# A minibinder at the cleft of peptide deformylase

A histidine lies deep in the cleft of this target, a peptide deformylase from Eubacteriales. In this enzyme family it helps hold the metal used to strip formyl groups from new proteins.

Target sequence: MAIRNILNKKDETLHKVCKPVIKFDDRLHTLLDDMAETLAKAEGVGLAAPQVGVLRRLVIIDPYDGTGVHELINPEILEHSEETQRVQEGCLSCPGEWGYTIRPKRVKFKAQDRNGKWYEMEVEDLFAQAVCHELDHLDGILFLEKVVEFIDPEEIQQ

Starting 63-residue minibinder: GLSEKEEFAAYLKLMRKLVRKLAAEHGGTVDFTEAERREIVAFYFKYFGMMPLTRKMLEALAQ

In silico complex, binder last:
């Protein structure tokens, strides 16, 4: 397993649309393992493959609820609640920038695991926020485009 | 607004209490076990959403 470099928002890669994962092989498994180690070292909630320079539709999420790291390959949101949450959000590719976003409170999605088997989950709160955030990365969308109110860095340090 | 500022301060107080309790078990340092760090991070994300927790902030909370 190896730490991968997380790309900054200035990198053109983060604005591109990712393509589906086709091969569920050892190379994919190594990437997933490397991403999990990278996420853990950064102590983040989620990481999308384009953030480590790979333009494929996969993300990982650690919701910190005891279930561990979830691998979402070729993910798709199936449904989301009308109820929303107004939450603080940041991104490992946008250091020093934070803001409030409005995300669905609950999301139902489908995705493949590392062996290509489809699964579905319905998630809420932090996990739902993370799903929306990470899937936006696969379409070249940064959370900065979704911020409704930026947070002054001085307010965070008080 | 103002209520958001008050909520933020209240969350920092709770988080500081957790971090200080754990730091006392480690001689005042933030060199926590993996399990302790995950508990702190899980508590942090519950109240701060997807805002990354830095080591600098963690050290400040321990004081």
């Amino acid at each position: 397993m190896a730490i991968r470099n997380i790309l900054n928002k200035k990198d053109e890669t983060l604005h591109k649309v990712c393509k589906p994962v086709i091969k569920f092989d050892d190379r994919l498994h190594t990437l997933l393992d490397d991403m999990a180690e990278t996420l853990a070292k950064a102590e983040g909630v989620g990481l999308a493959a384009p953030q480590v320079g790979v333009l494929r539709r996969l993300v990982i999420i650690d919701p910190y609820d005891g279930t561990g790291v979830h691998e979402l390959i070729n993910p798709e949101i199936l449904e989301h609640s009308e109820e929303t949450q107004r939450v603080q959000e940041g991104c490992l590719s946008c250091p020093g920038e934070w803001g409030y976003t409005i995300r669905p409170k609950r999301v139902k999605f489908k995705a493949q695991d590392r062996n290509g088997k489809w699964y579905e989950m319905e998630v809420e709160d932090l996990f739902a926020q993370a799903v929306c955030h990470e899937l936006d990365h696969l379409d070249g969308i940064l959370f900065l485009e979704k911020v409704v109110e930026f947070i002054d860095p001085e307010e965070i340090q008080q | 607004g103002l209520s958001e500022k008050e909520e933020f301060a209240a969350y920092l107080k709770l988080m500081r209490k957790l971090v200080r309790k754990l730091a006392a078990e480690h001689g005042g340092t933030v060199d926590f076990t993996e399990a302790e760090r995950r508990e702190i991070v899980a508590f942090y994300f519950k109240y701060f959403g997807m805002m990354p927790l830095t080591r600098k902030m963690l050290e400040a909370l321990a004081q």

All structures here are predicted, and every binding outcome is computed from their interfaces rather than measured.

The binder has three helices. From the loop after the second, its Met50 reaches that histidine, the target's His133, along with Val45 and Ala130. The second helix lies against the target's Tyr64, with binder Arg37 and Arg38 forming salt bridges to target Glu43 and Asp62. The first helix meets the target's Arg86 and its C-terminal stretch around Ile156.

Each variant is made from, and compared with, the reference: the best design so far, initially the starting one.

## The loop and its flanking helices

Met51Gln lowers predicted affinity. In the reference, the methionine rests against the target's Gln88, Trp98 and Ile156; with glutamine, the model cannot place the binder reliably. An amide of similar length is probably too polar for the tryptophan and isoleucine surfaces.

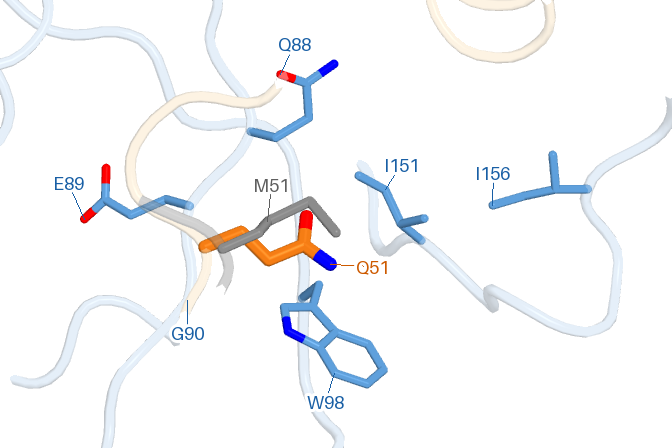
Met51Gln near target Gln88, Trp98 and Ile156, with the old side chain gray, the new one orange and target residues blue. Only one of the repeated predictions is pictured each time, with dashes for its possible hydrogen bonds; the text follows the consensus of the predictions, so the two can differ.

Together, Leu12Val, Phe45Gly and Met57Ile are predicted to diminish binding. Binder Phe45 covers the target's Gly44, Val45, Tyr64 and Leu126, binder Met57 meets target Ile156, and binder Leu12 has no consistent partner. The variant's pose is uncertain. Trading a ring for helix-weakening glycine is a plausible cause, but the edits are not separated.

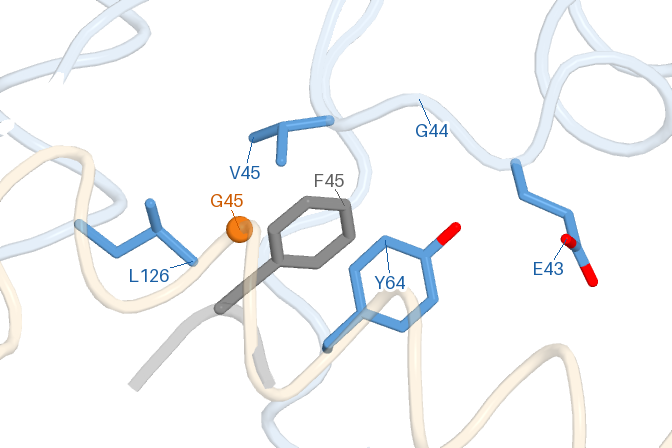
Phe45Gly, overlaid on the reference pose, beside target Val45, Tyr64 and Leu126.

With Ala42Phe, Tyr47Gln and Met51Tyr, computed binding goes down. Binder Ala42 and Tyr47 only graze the target's Tyr64 and Gln88, respectively, so Met51 has the most contact to lose. A rigid ring may fit poorly in its place, though no dependable pose emerges to confirm this.

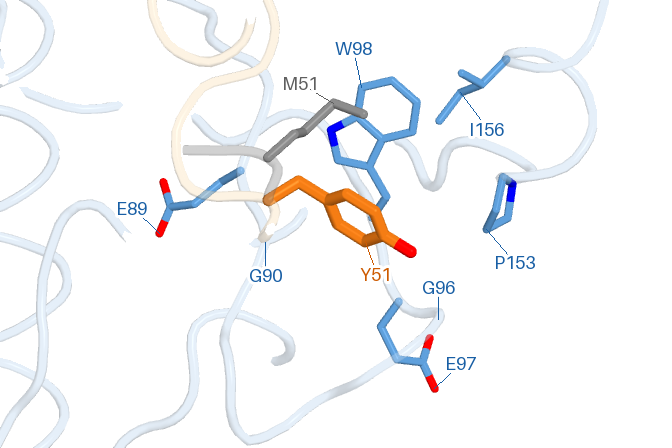
Met51Tyr near target Glu89, Trp98 and Ile156.

The pair Ala42Ser and Ala62Leu is predicted to be harmless, with no clear gain. Serine gives up a faint touch on target Tyr64, and binder position 62 has no lasting contact either way. New contacts elsewhere, including a salt bridge from binder Lys5 to target Glu149, bring no evident advantage, and the reference stays.

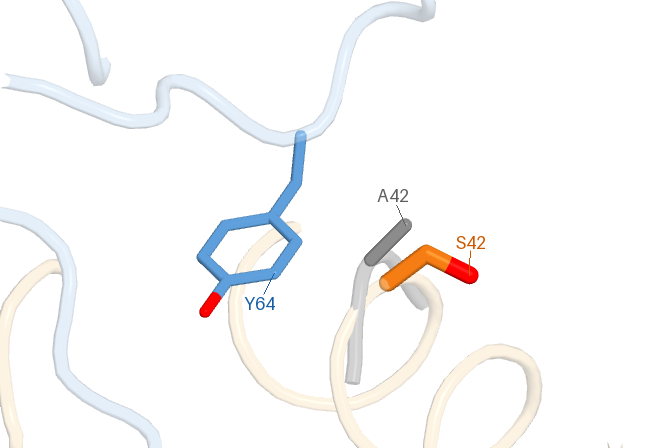
Ala42Ser beside target Tyr64.

Leu53Ile leaves predicted affinity about the same and is not kept. Both isomers merely brush the target's Glu43, so moving the branch point presumably disturbs little.

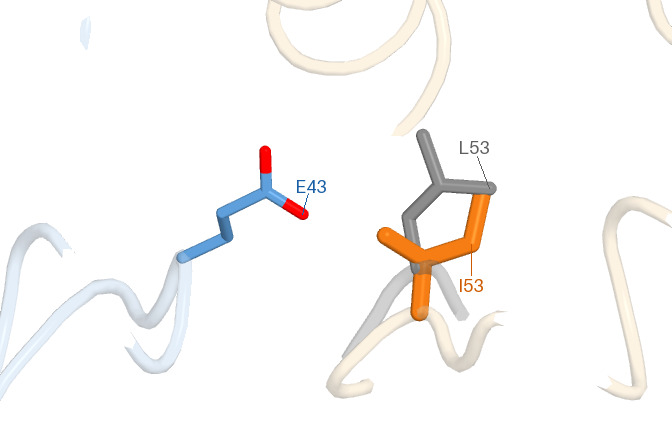
Leu53Ile beside target Glu43.

The Met51Glu variant is less likely to bind, by the model. No trustworthy pose replaces the methionine's packing on target Trp98 and Ile156. A carboxylate is costly to remove from water, and these nonpolar neighbours probably offer little in return.

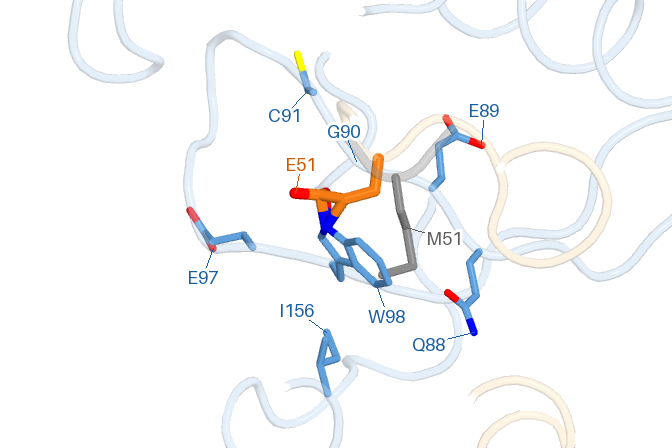
Met51Glu near target Glu89, Trp98 and Ile156.

## The mouth of the cleft and the target's C-terminus

Phe45His, Tyr47His and Gly49His together are predicted to boost binding, and this variant becomes the reference. Binder His45 retains packing on target Val45 and Tyr64 and adds a hydrogen bond to the backbone of target Glu43. The backbone of binder His47 bonds to target Gln88. Where glycine made only glancing contacts, binder His49 lies against target Val87 and hydrogen-bonds to Gln129. The cleft's mouth seems to welcome polar bonds alongside packing, although no single edit can take the credit.

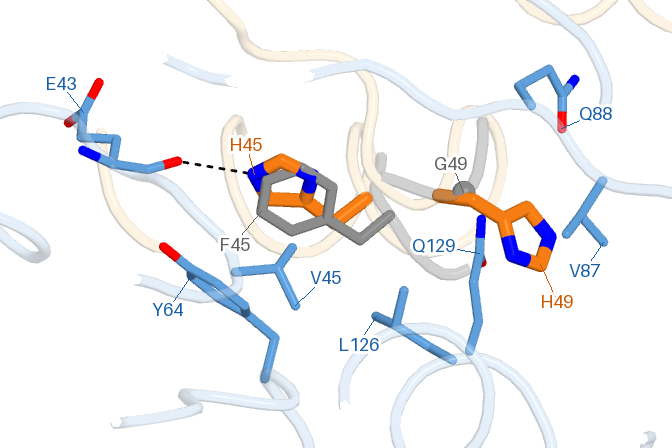
Phe45His and Gly49His among target Glu43, Tyr64, Val87 and Gln129.

Predicted affinity is far lower with Arg16Asp. The arginine only skims the target's Gln157, too little contact to explain why the variant has no settled pose. Reversing the charge may create repulsion near the target's acidic C-terminal stretch.

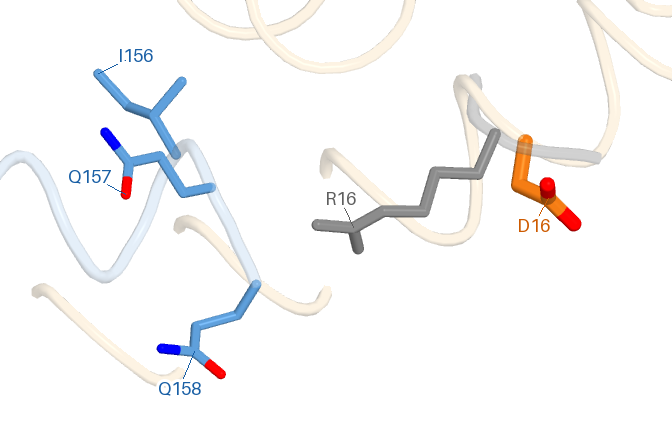
Arg16Asp, overlaid on the reference pose, near target Ile156, Gln157 and Gln158.

Met51Ile is predicted to be very harmful. Isoleucine still touches the target's Gln88, Trp98 and Ile156, while a salt bridge between binder Lys5 and target Glu155 disappears. Hydrophobicity alone appears insufficient: taken with the other replacements here, this suggests a need for methionine's flexible, unbranched shape as well.

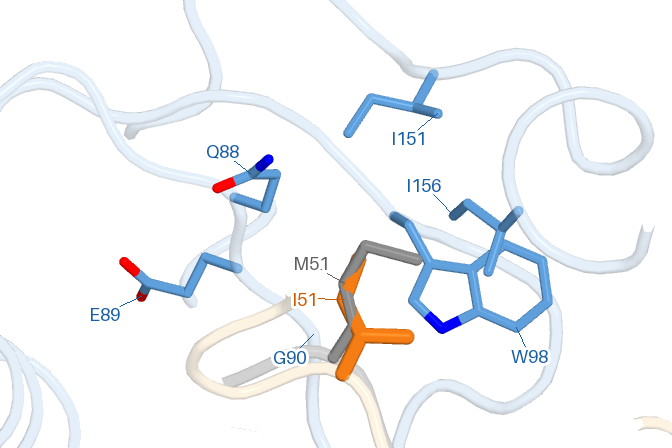
Met51Ile against target Gln88, Trp98 and Ile156.

## The third helix and the depth of the cleft

Computed binding goes up with Leu61Phe, which is carried forward. Neither side chain holds a steady contact with the target, so the interface does not explain the gain. Better packing within the binder is one possibility.

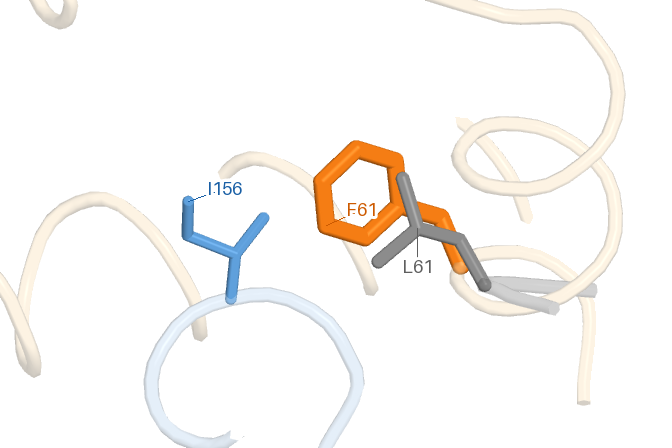
Leu61Phe, shown with target Ile156.

Combining His45Trp and Met50Gln sends computed binding sharply down. In the reference, binder His45 bonds to the backbone of target Glu43, and binder Met50 sits among target Val45, Ala130 and His133. The variant cannot be positioned with confidence. Tryptophan may be too bulky for the mouth, glutamine too polar for the pocket, or both.

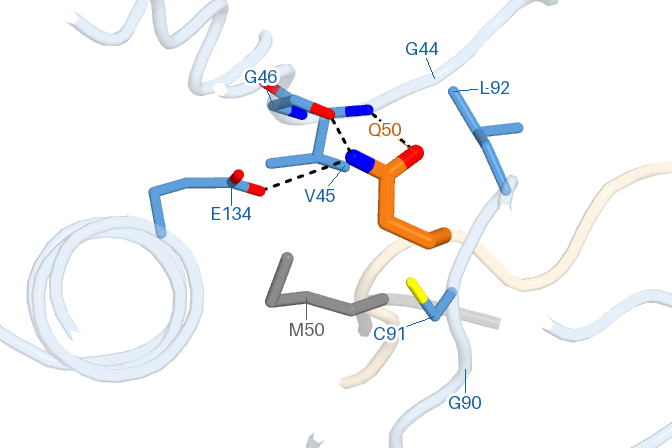
Met50Gln near target Val45, Cys91, Leu92 and Glu134.

Ala60Ser is predicted to be helpful and joins the reference. This third-helix position has no regular partner on the target before or after, so the contacts leave the benefit unexplained.

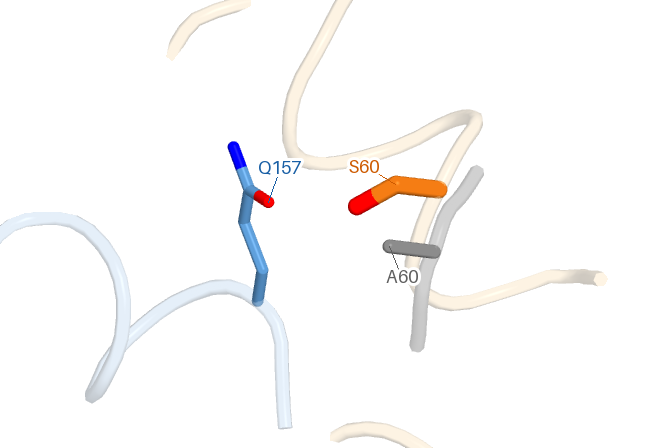
Ala60Ser, shown with target Gln157.

## The first and second helices along the rim

Leu12Lys, Arg37His and Ala42Gly jointly lower predicted affinity. Binder Leu12, which in this reference leans on target Ile156, gives way to a lysine bonded to the backbone of target Glu155. Binder His37 offers target Glu43 a hydrogen bond in place of a salt bridge, and binder Gly42 loses most of alanine's contact with target Tyr64. The bond from binder His47 to target Gln88 also goes. The new hydrogen bonds apparently do not repay these losses.

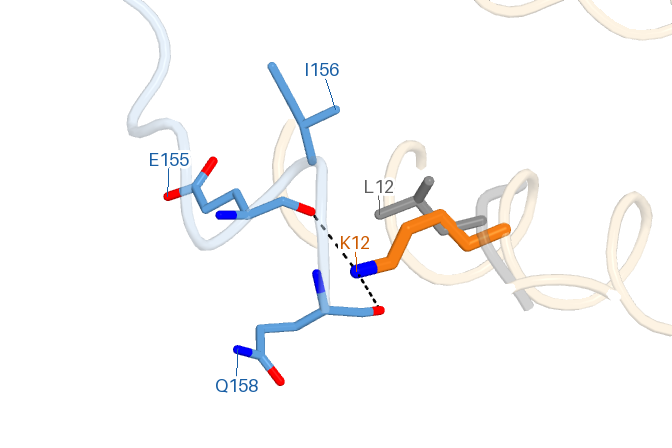
Leu12Lys near target Glu155, Ile156 and Gln158.

A variant with His45Ile and His49Gln is much less likely to bind, by the model. The histidines it replaces hydrogen-bond to the target's Glu43 backbone and, in this reference, Gln88; its own placement is unclear. Isoleucine has neither a ring nor a side-chain donor, which may matter, though glutamine could share the blame.

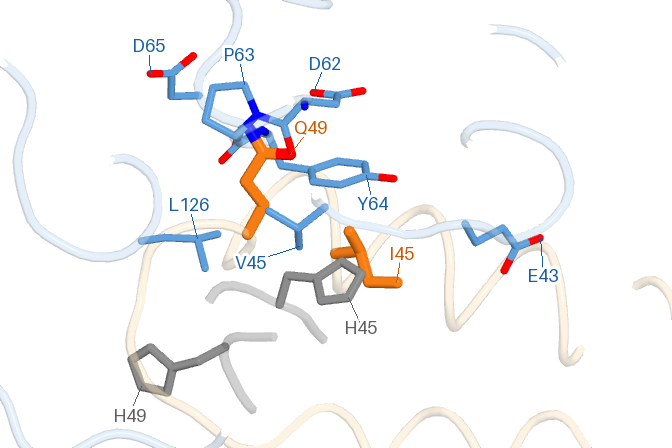
His45Ile and His49Gln, overlaid on the reference pose, with target Glu43, Val45 and Tyr64.

Lys5Val is predicted to diminish binding. Here the lysine only just reaches target Glu155, and valine makes no stable contact. Binder Phe8 and Pro52 lose their packing on target Ile151 and Cys91, respectively, although binder His49 regains its bond to target Gln129. Lost charge attraction or valine's poor helix propensity could be responsible.

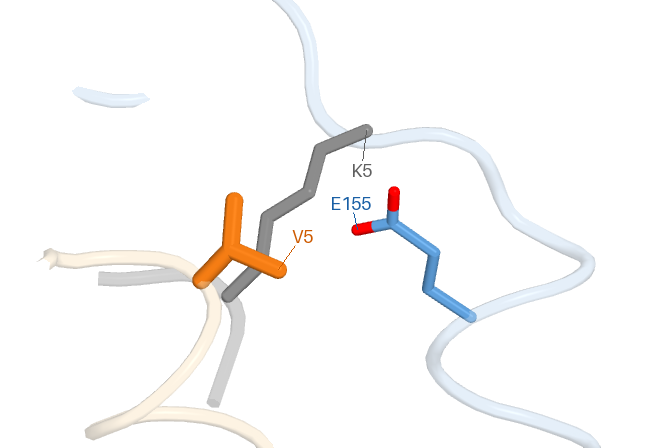
Lys5Val beside target Glu155.

With Glu4Met and Leu12Phe, predicted affinity falls steeply. Binder Glu4 forms a salt bridge with target Arg86 and rests on Tyr100, while binder Leu12 meets target Ile156. The variant yields no reliable pose. Losing the bridge may outweigh any relief of repulsion from target Glu149, and phenylalanine may crowd its neighbours.

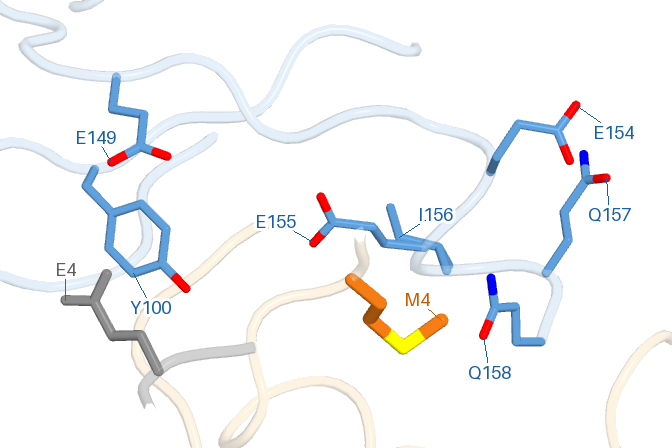
Glu4Met, overlaid on the reference pose, near target Tyr100, Glu149 and Glu155.

Ala42Ile with His49Gly gives higher predicted affinity, and both edits enter the reference. Isoleucine presents a larger nonpolar side chain to target Tyr64, and binder Met51 gains contact with target Glu89. Glycine surrenders the histidine's packing on target Val87 and its bond to Gln88. Histidine at binder position 49 thus appears dispensable, though either edit could drive the gain.

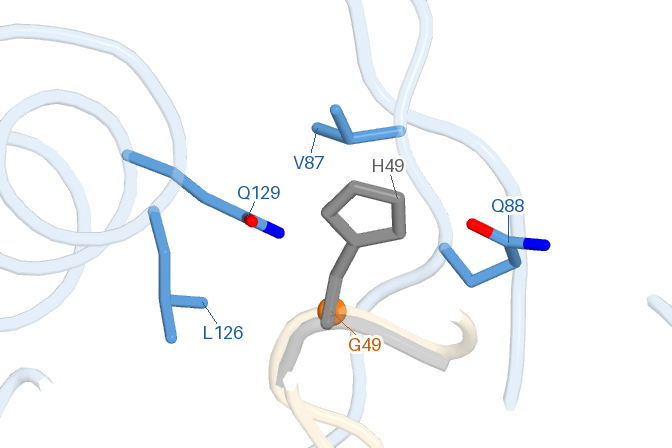
His49Gly near target Val87, Gln88, Leu126 and Gln129.

Arg37Gly and Leu53Tyr together are predicted to be strongly harmful. Binder Arg37 pairs with target Glu43, whereas binder Leu53 scarcely reaches target Ala42. The lost salt bridge and a glycine within the helix are likely causes, but with the pose unresolved, a cost from tyrosine's bulk remains possible.

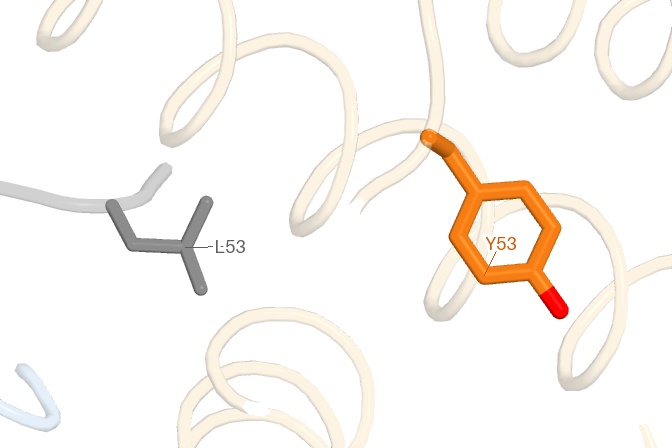
Leu53Tyr, overlaid on the reference pose, with no target residue near enough to draw.

## The interface as a whole

The best design carries Ala42Ile, Phe45His, Tyr47His, Ala60Ser and Leu61Phe. Its predicted affinity is far higher than the starting design's, and its interface is modelled with confidence.

Final sequence: GLSEKEEFAAYLKLMRKLVRKLAAEHGGTVDFTEAERREIVIFYHKHFGMMPLTRKMLESFAQ

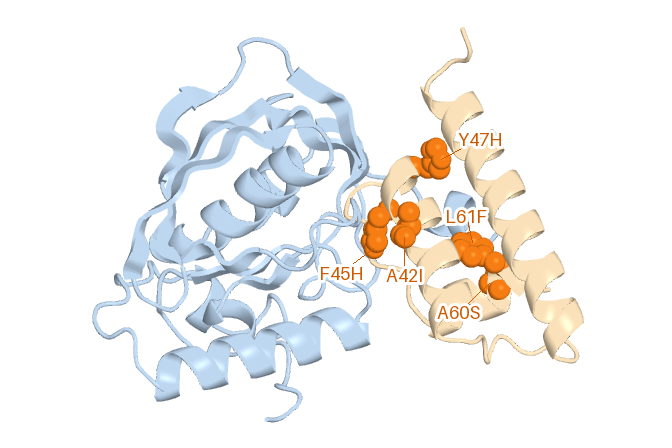
The final complex, with the target pale blue, the binder pale orange and side chains that differ from the start as orange spheres.

The predictions favor a binder loop with two methionines: Met50 reaching toward target His133, and Met51 lying against target Trp98 and Ile156. The evidence is firmest for Met51, where polar, charged and branched replacements each lower computed binding on their own.

Along the second helix, they favor a compact, hydrogen-bonding ring at binder position 45, a nonpolar side chain at 42 against target Tyr64, and arginine at 37 facing target Glu43, although these preferences rest on combined edits. On the first helix, binder Glu4 pairs with target Arg86, while binder Phe8 and Leu12 cover target Ile156. Positive side chains are favored at binder positions 5 and 16, with Arg16 bonding to the target's C-terminal backbone in the final model. Binder Ser60 and Phe61 help computed binding without steady target contact.

The models argue against replacing either methionine, placing an acid at binder position 16, or giving up the flanking salt bridges. They also suggest avoiding glycine at the second helix's contact positions 37, 42 and 45, while accepting it in the loop at 49.